Arginine dominates this site on the DUF2218 domain-containing protein from a Solirubrobacterales bacterium, recurring along a mostly helical surface among histidines, lysines and a few hydrophobic side chains. The binder is a nanobody, numbered sequentially rather than by an antibody scheme.

Target: MTQITSRAEVTTDKPVAYMRQLCKHFGHKVDASFGDDTGYMQFDFGRCDLHANNGTLTLDVSAADAESHVRMERVIGSHLERFGRRDELSVAWQG

Starting nanobody: QVQLVETGGGLVQAGGSLRLSCAASGNTSSIDSMGWYRQAPGKQRELVAAIYSGGFTDYADSVQGRFTISRDNAKNAVYLQMNSLTPEDTAVYFCNARVVNLGLTFSEYDYWGQGTQVTVSS

Every structure here is predicted, and every verdict on binding is computed from those models rather than measured. Each candidate is made from the incumbent, the best design so far, and compared with it.

## Candidate 1

D to W at position 58, in CDR2, ranks far lower. The aspartate forms a salt bridge with the target's R85, whereas the tryptophan variant has no reliable pose. A bulky, neutral ring is probably a poor substitute for a charge partner.

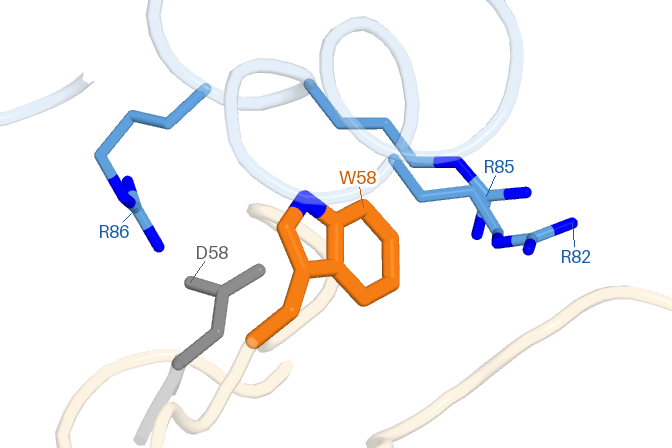
D to W at position 58 near the target's R82, R85 and R86, with the old side chain gray, the new one orange and target residues blue. Here and below, any dashes link polar atoms that lie close in one sampled model; the description keeps to bonds found in a majority of the models.

## Candidate 2

With F to L at position 56, also in CDR2, the design ranks lower. Phenylalanine lies against the target's Q21 and K24. Leucine keeps Q21 and reaches F83 but leaves K24, and the binder's E108 loses its hydrogen bond to the target's S78. A flat ring may cover these long side chains better.

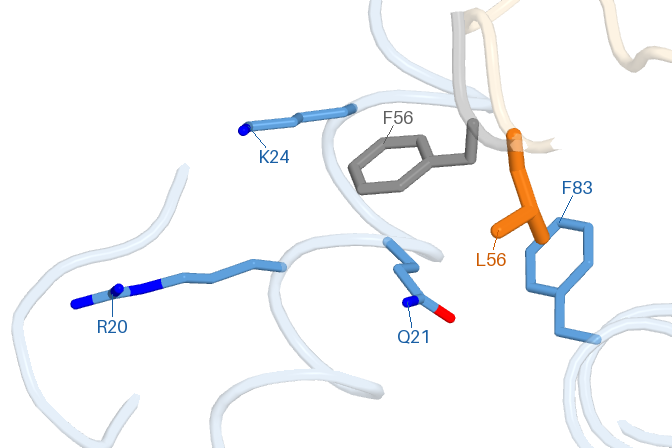
F to L at position 56, with the target's R20, Q21, K24 and F83.

## Candidate 3

L to E at position 102, in CDR3, ranks far lower. Leucine rests on the target's V75, and with glutamate the complex cannot be modelled confidently. Despite the site's positive charge, this spot seems to need a hydrophobic group.

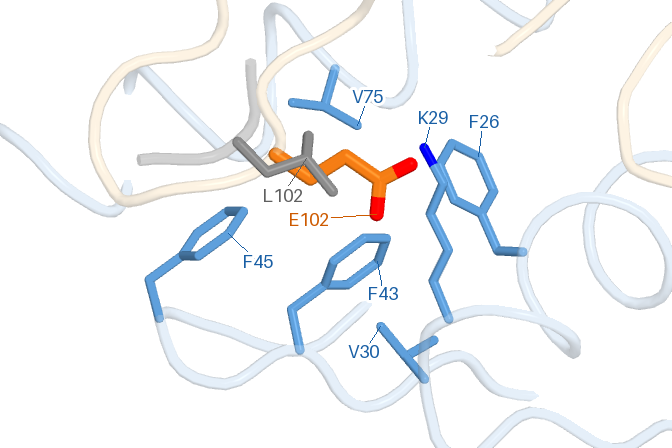
L to E at position 102, laid onto the earlier pose, near the target's F43, F45 and V75.

## Candidate 4

Changing F to Y at position 106, in CDR3, ranks higher. The ring gives up the target's R71, stays against R74 and V75, and gains a hydrogen bond to S78. The added hydroxyl plausibly supplies a polar anchor while preserving most of the packing. This becomes the incumbent.

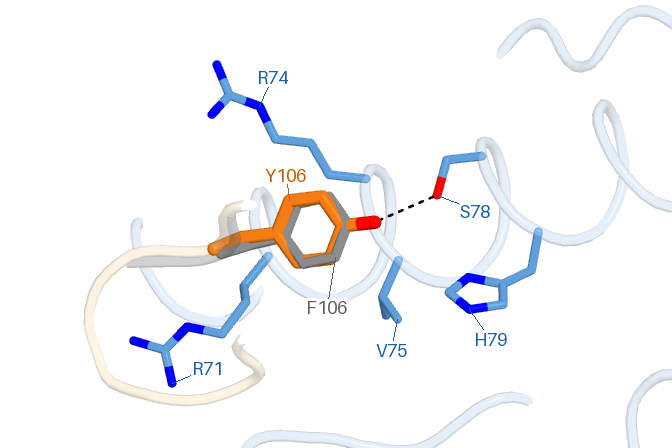
F to Y at position 106, with the target's R71, R74, V75 and S78.

## Candidate 5

T to G at position 105, in CDR3, leaves the rank about level. Neither residue touches the target consistently, and the incumbent keeps its threonine.

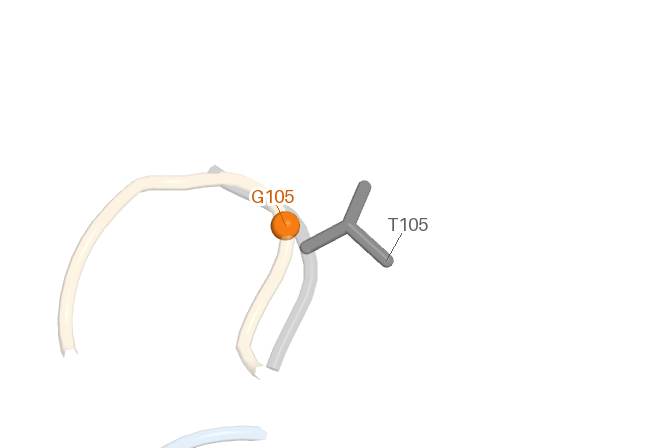
T to G at position 105, with no target residue close enough to draw.

## Candidate 6

R to S at position 98, in CDR3, sends the rank far lower. Arginine packs against the target's R82 despite their like charges. Serine makes no lasting contact, and the binder's framework L47 leaves the target's R85. The lost packing apparently outweighs any relief from repulsion.

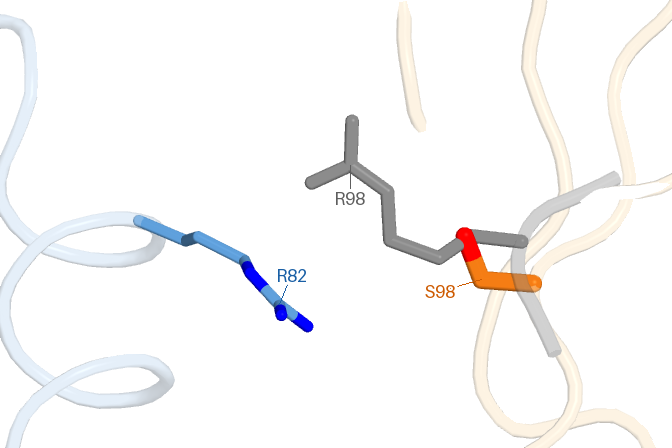
R to S at position 98, beside the target's R82.

## Candidate 7

Together, V to F at position 100 and L to I at position 102 rank lower. In CDR3, F100 adds the target's V75 to valine's contact with H79, while I102 keeps F43 and F45 but loses V75. The binder's Y106 and E108 both lose hydrogen bonds to the target's S78. The loop may be displaced, though neither mutation can be singled out.

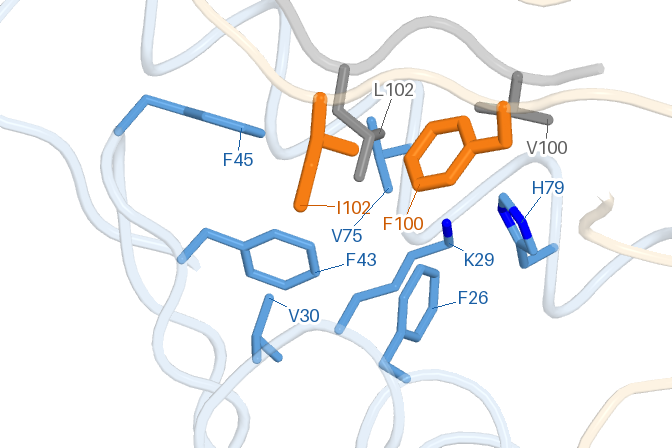
V to F at position 100 and L to I at position 102, with the target's F43, F45, V75 and H79.

## Candidate 8

D to N at position 58 with Y to F at position 106 ranks far lower. No dependable pose remains to show aspartate's contacts with the target's R85 and R86, or tyrosine's with R74, V75 and S78. Phenylalanine at 106 was a smaller handicap earlier, so the missing charge at 58 probably contributes.

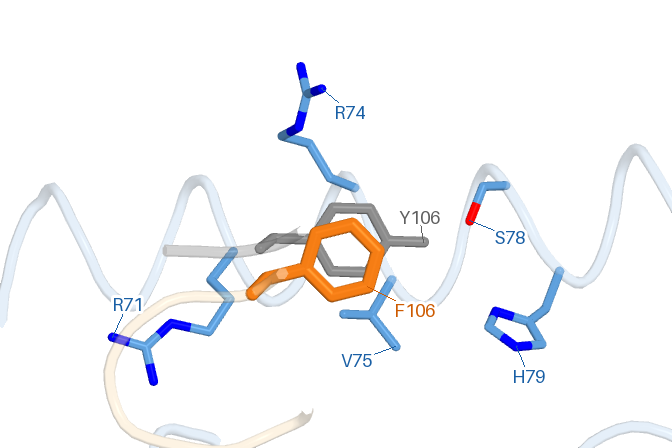
Y to F at position 106, with the target's R74, V75 and S78.

## Candidate 9

The rank is far lower after E to D at position 108, in CDR3. Glutamate hydrogen-bonds to the target's S78 and pairs with R82, while aspartate holds no stable contact. The charge is unchanged, which suggests that reach matters.

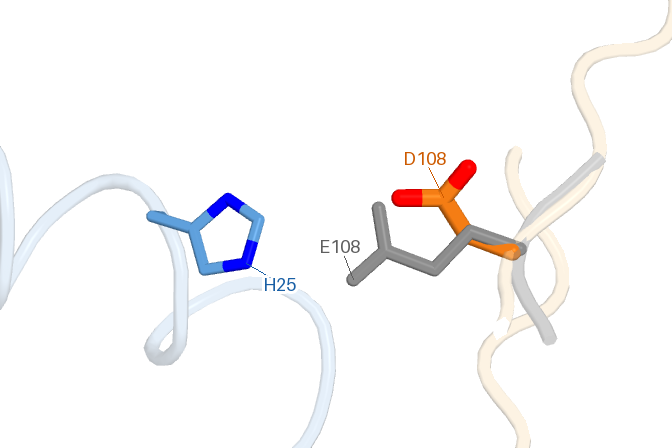
E to D at position 108, with the old binder laid onto the new pose, near the target's H25.

## Candidate 10

V to Y at position 100 plus Y to E at position 106 ranks far lower. Y100 keeps the target's H79 and adds V75. E106 retains V75 and forms a salt bridge with R74, but drops the bond to S78. CDR2 contacts also rearrange, and the binder's R98 leaves the target's R82. The new ion pair evidently does not compensate, though the cost cannot be divided between the mutations.

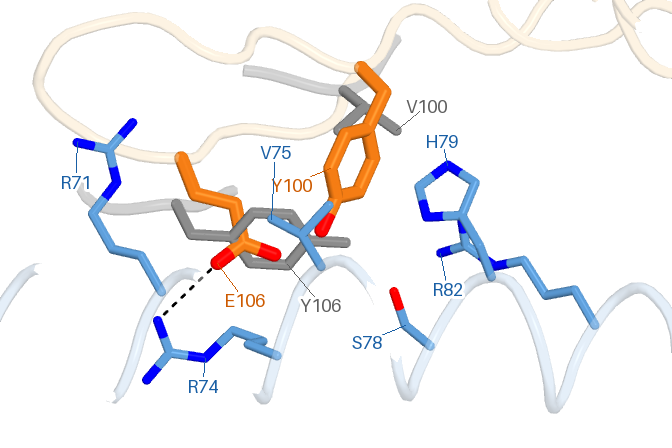
V to Y at position 100 and Y to E at position 106, with the target's R74, V75, S78 and H79.

## Candidate 11

D to A at position 58 ranks far lower. Aspartate's salt bridge to the target's R85 and packing against R86 give way to an uncertain pose. Since alanine is small, excess bulk cannot be the only problem at this position.

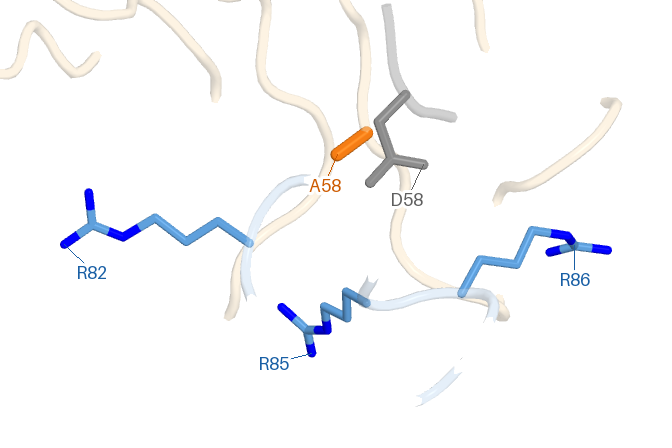
D to A at position 58, with the target's R82, R85 and R86.

## Candidate 12

I to L at position 31, in CDR1, makes little difference to the rank. Isoleucine has no regular partner, and leucine only grazes the target's K29. Elsewhere, the binder's F56 moves from the target's K24 to F83, S53 stops packing on the target's H25, and D32 loses its bridge to the target's R82. The incumbent stays.

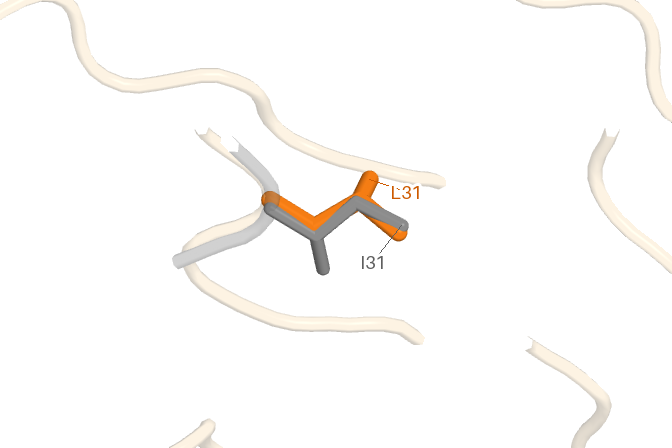
I to L at position 31, with no target residue near enough to show.

## Candidate 13

Pairing I to T at position 31 with Y to L at position 106 ranks lower. Position 31 remains clear of the target. Leucine contacts the target's R71, R74 and V75 but cannot hydrogen-bond to S78. The peripheral shifts of candidate 12 recur.

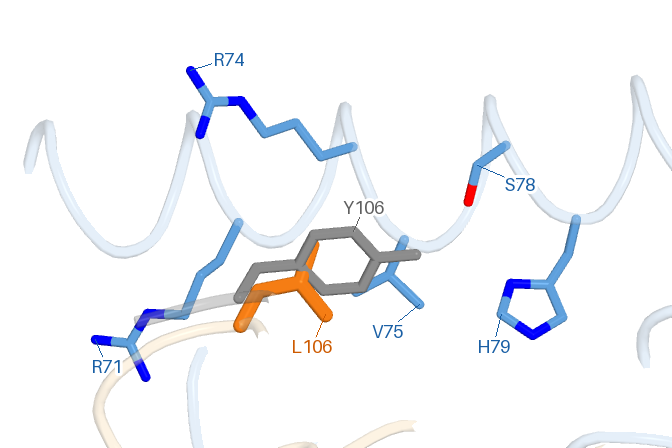
Y to L at position 106, with the target's R71, R74, V75 and S78.

## Candidate 14

On its own, Y to L at position 106 ranks lower, with the same contact changes. It is therefore enough to account for the previous result. Like phenylalanine, leucine offers packing without a hydroxyl, which seems less suitable beside the target's S78.

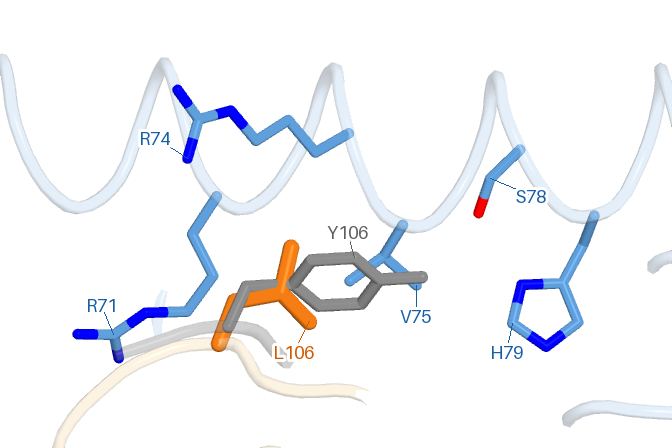
Y to L at position 106 alone, near the target's R74, V75, S78 and H79.

## Candidate 15

D to T at position 58 ranks far lower. Threonine keeps neither of aspartate's contacts with the target's R85 and R86, and the peripheral shifts appear again. Every replacement so far removes the negative charge, the likeliest common cause.

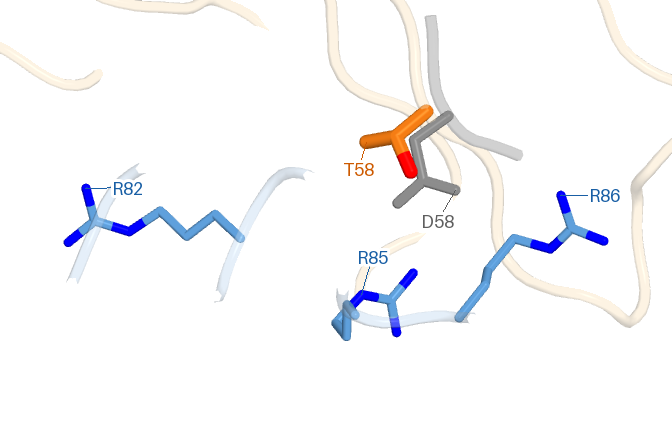
D to T at position 58, with the target's R82, R85 and R86.

## Candidate 16

Combining R to F at position 98 and L to Y at position 104, both in CDR3, ranks higher. F98 packs on the target's R82 without charge repulsion, perhaps through a cation–π interaction. Position 104 keeps its backbone hydrogen bond to the target's R71.

The binder's Y37 and Y52 gain hydrogen bonds to the target's R85, while Y59 loses its backbone bond there. The binder's D58 switches its salt bridge from R85 to R86, and D32 loses its bridge to R82. Neither mutation is tested alone, and both enter the new incumbent.

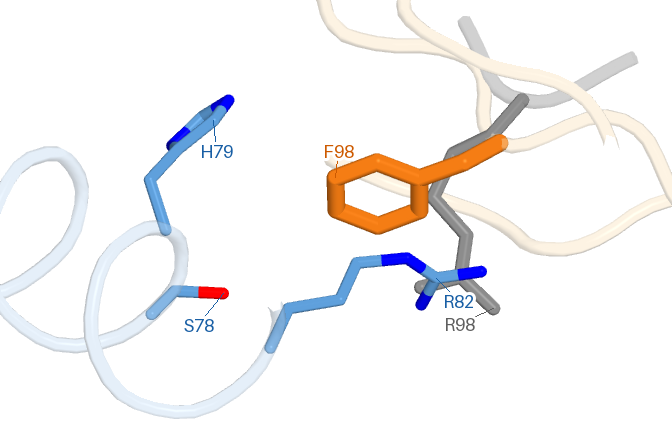
R to F at position 98, with the target's S78, H79 and R82.

## Candidate 17

N to L at position 96 with F to I at position 98 ranks far lower. In CDR3, leucine loses asparagine's hydrogen bond to the target's R82, while isoleucine still packs there. The binder's D110 loses its salt bridge to R82, although E108 gains one and Y52 adds packing. The lost amide, the lost ring or both may be responsible.

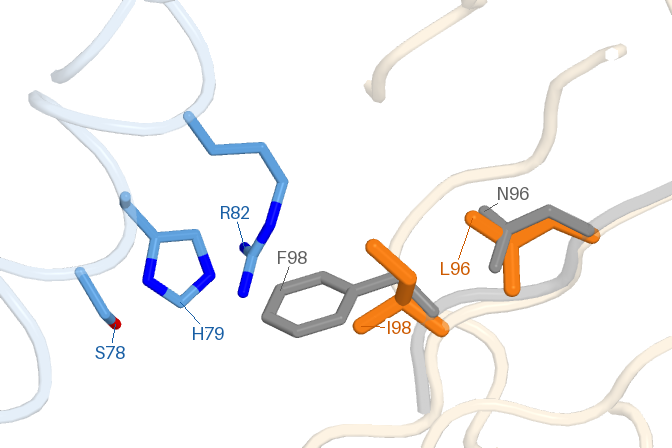
N to L at position 96 and F to I at position 98, with the target's S78, H79 and R82.

## Candidate 18

In this background, T to G at position 105 ranks higher. Threonine has no consistent contact, but glycine's backbone hydrogen-bonds to the target's E67, and the binder's G54 gains a backbone bond to the target's H28. The same mutation was neutral in candidate 5, so glycine's flexibility may help only alongside F98 or Y104. It is carried forward.

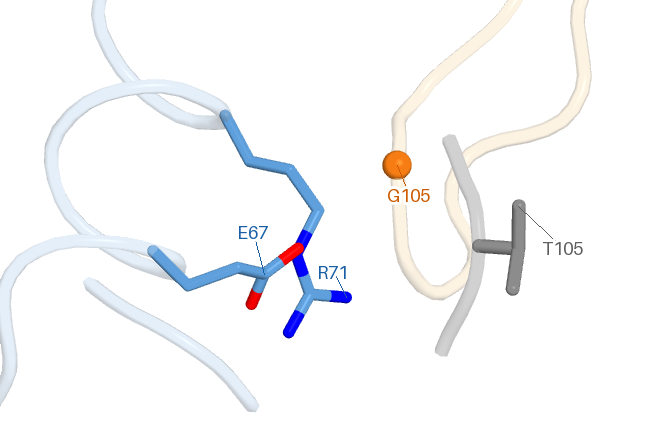
T to G at position 105, with the target's E67 and R71.

## What the target wants

Candidate 18 is the best design overall. It carries F98, Y104, G105 and Y106, ranks far higher than the start, and has a confidently predicted interface.

Final nanobody: QVQLVETGGGLVQAGGSLRLSCAASGNTSSIDSMGWYRQAPGKQRELVAAIYSGGFTDYADSVQGRFTISRDNAKNAVYLQMNSLTPEDTAVYFCNAFVVNLGYGYSEYDYWGQGTQVTVSS

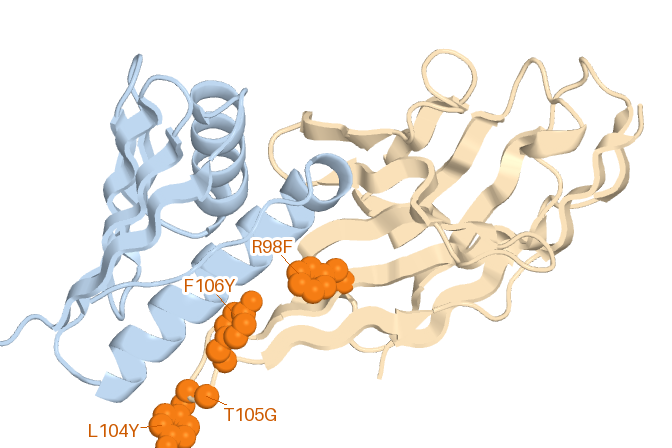
The final complex, with the target pale blue, the binder pale orange and side chains that differ from the start as orange spheres.

The predictions favor acids placed precisely: binder D58 beside the target's R85 and R86, and the longer E108 within reach of S78. They favor a ring at binder position 56 against the target's Q21 and K24, and hydrophobic V100 and L102 over the target's H79, V75 and F43. Around the target's R82, the preferred arrangement combines the binder's aromatic F98 with polar N96 and D110.

Tyrosine is the favored residue tested at position 106, along the target's R74 and V75, although its bond to S78 is absent from the final model. Binder Y104 and G105 bring the loop against the target's E67, while position 31 appears tolerant.

The models argue against neutralizing position 58, shortening 108, shrinking 98 to serine or charging 102. Larger rings at 100 and an acid at 106, tried only in combinations, also fare poorly. Even on this arginine-rich surface, predicted binding depends on keeping hydrophobic packing between the charge pairs.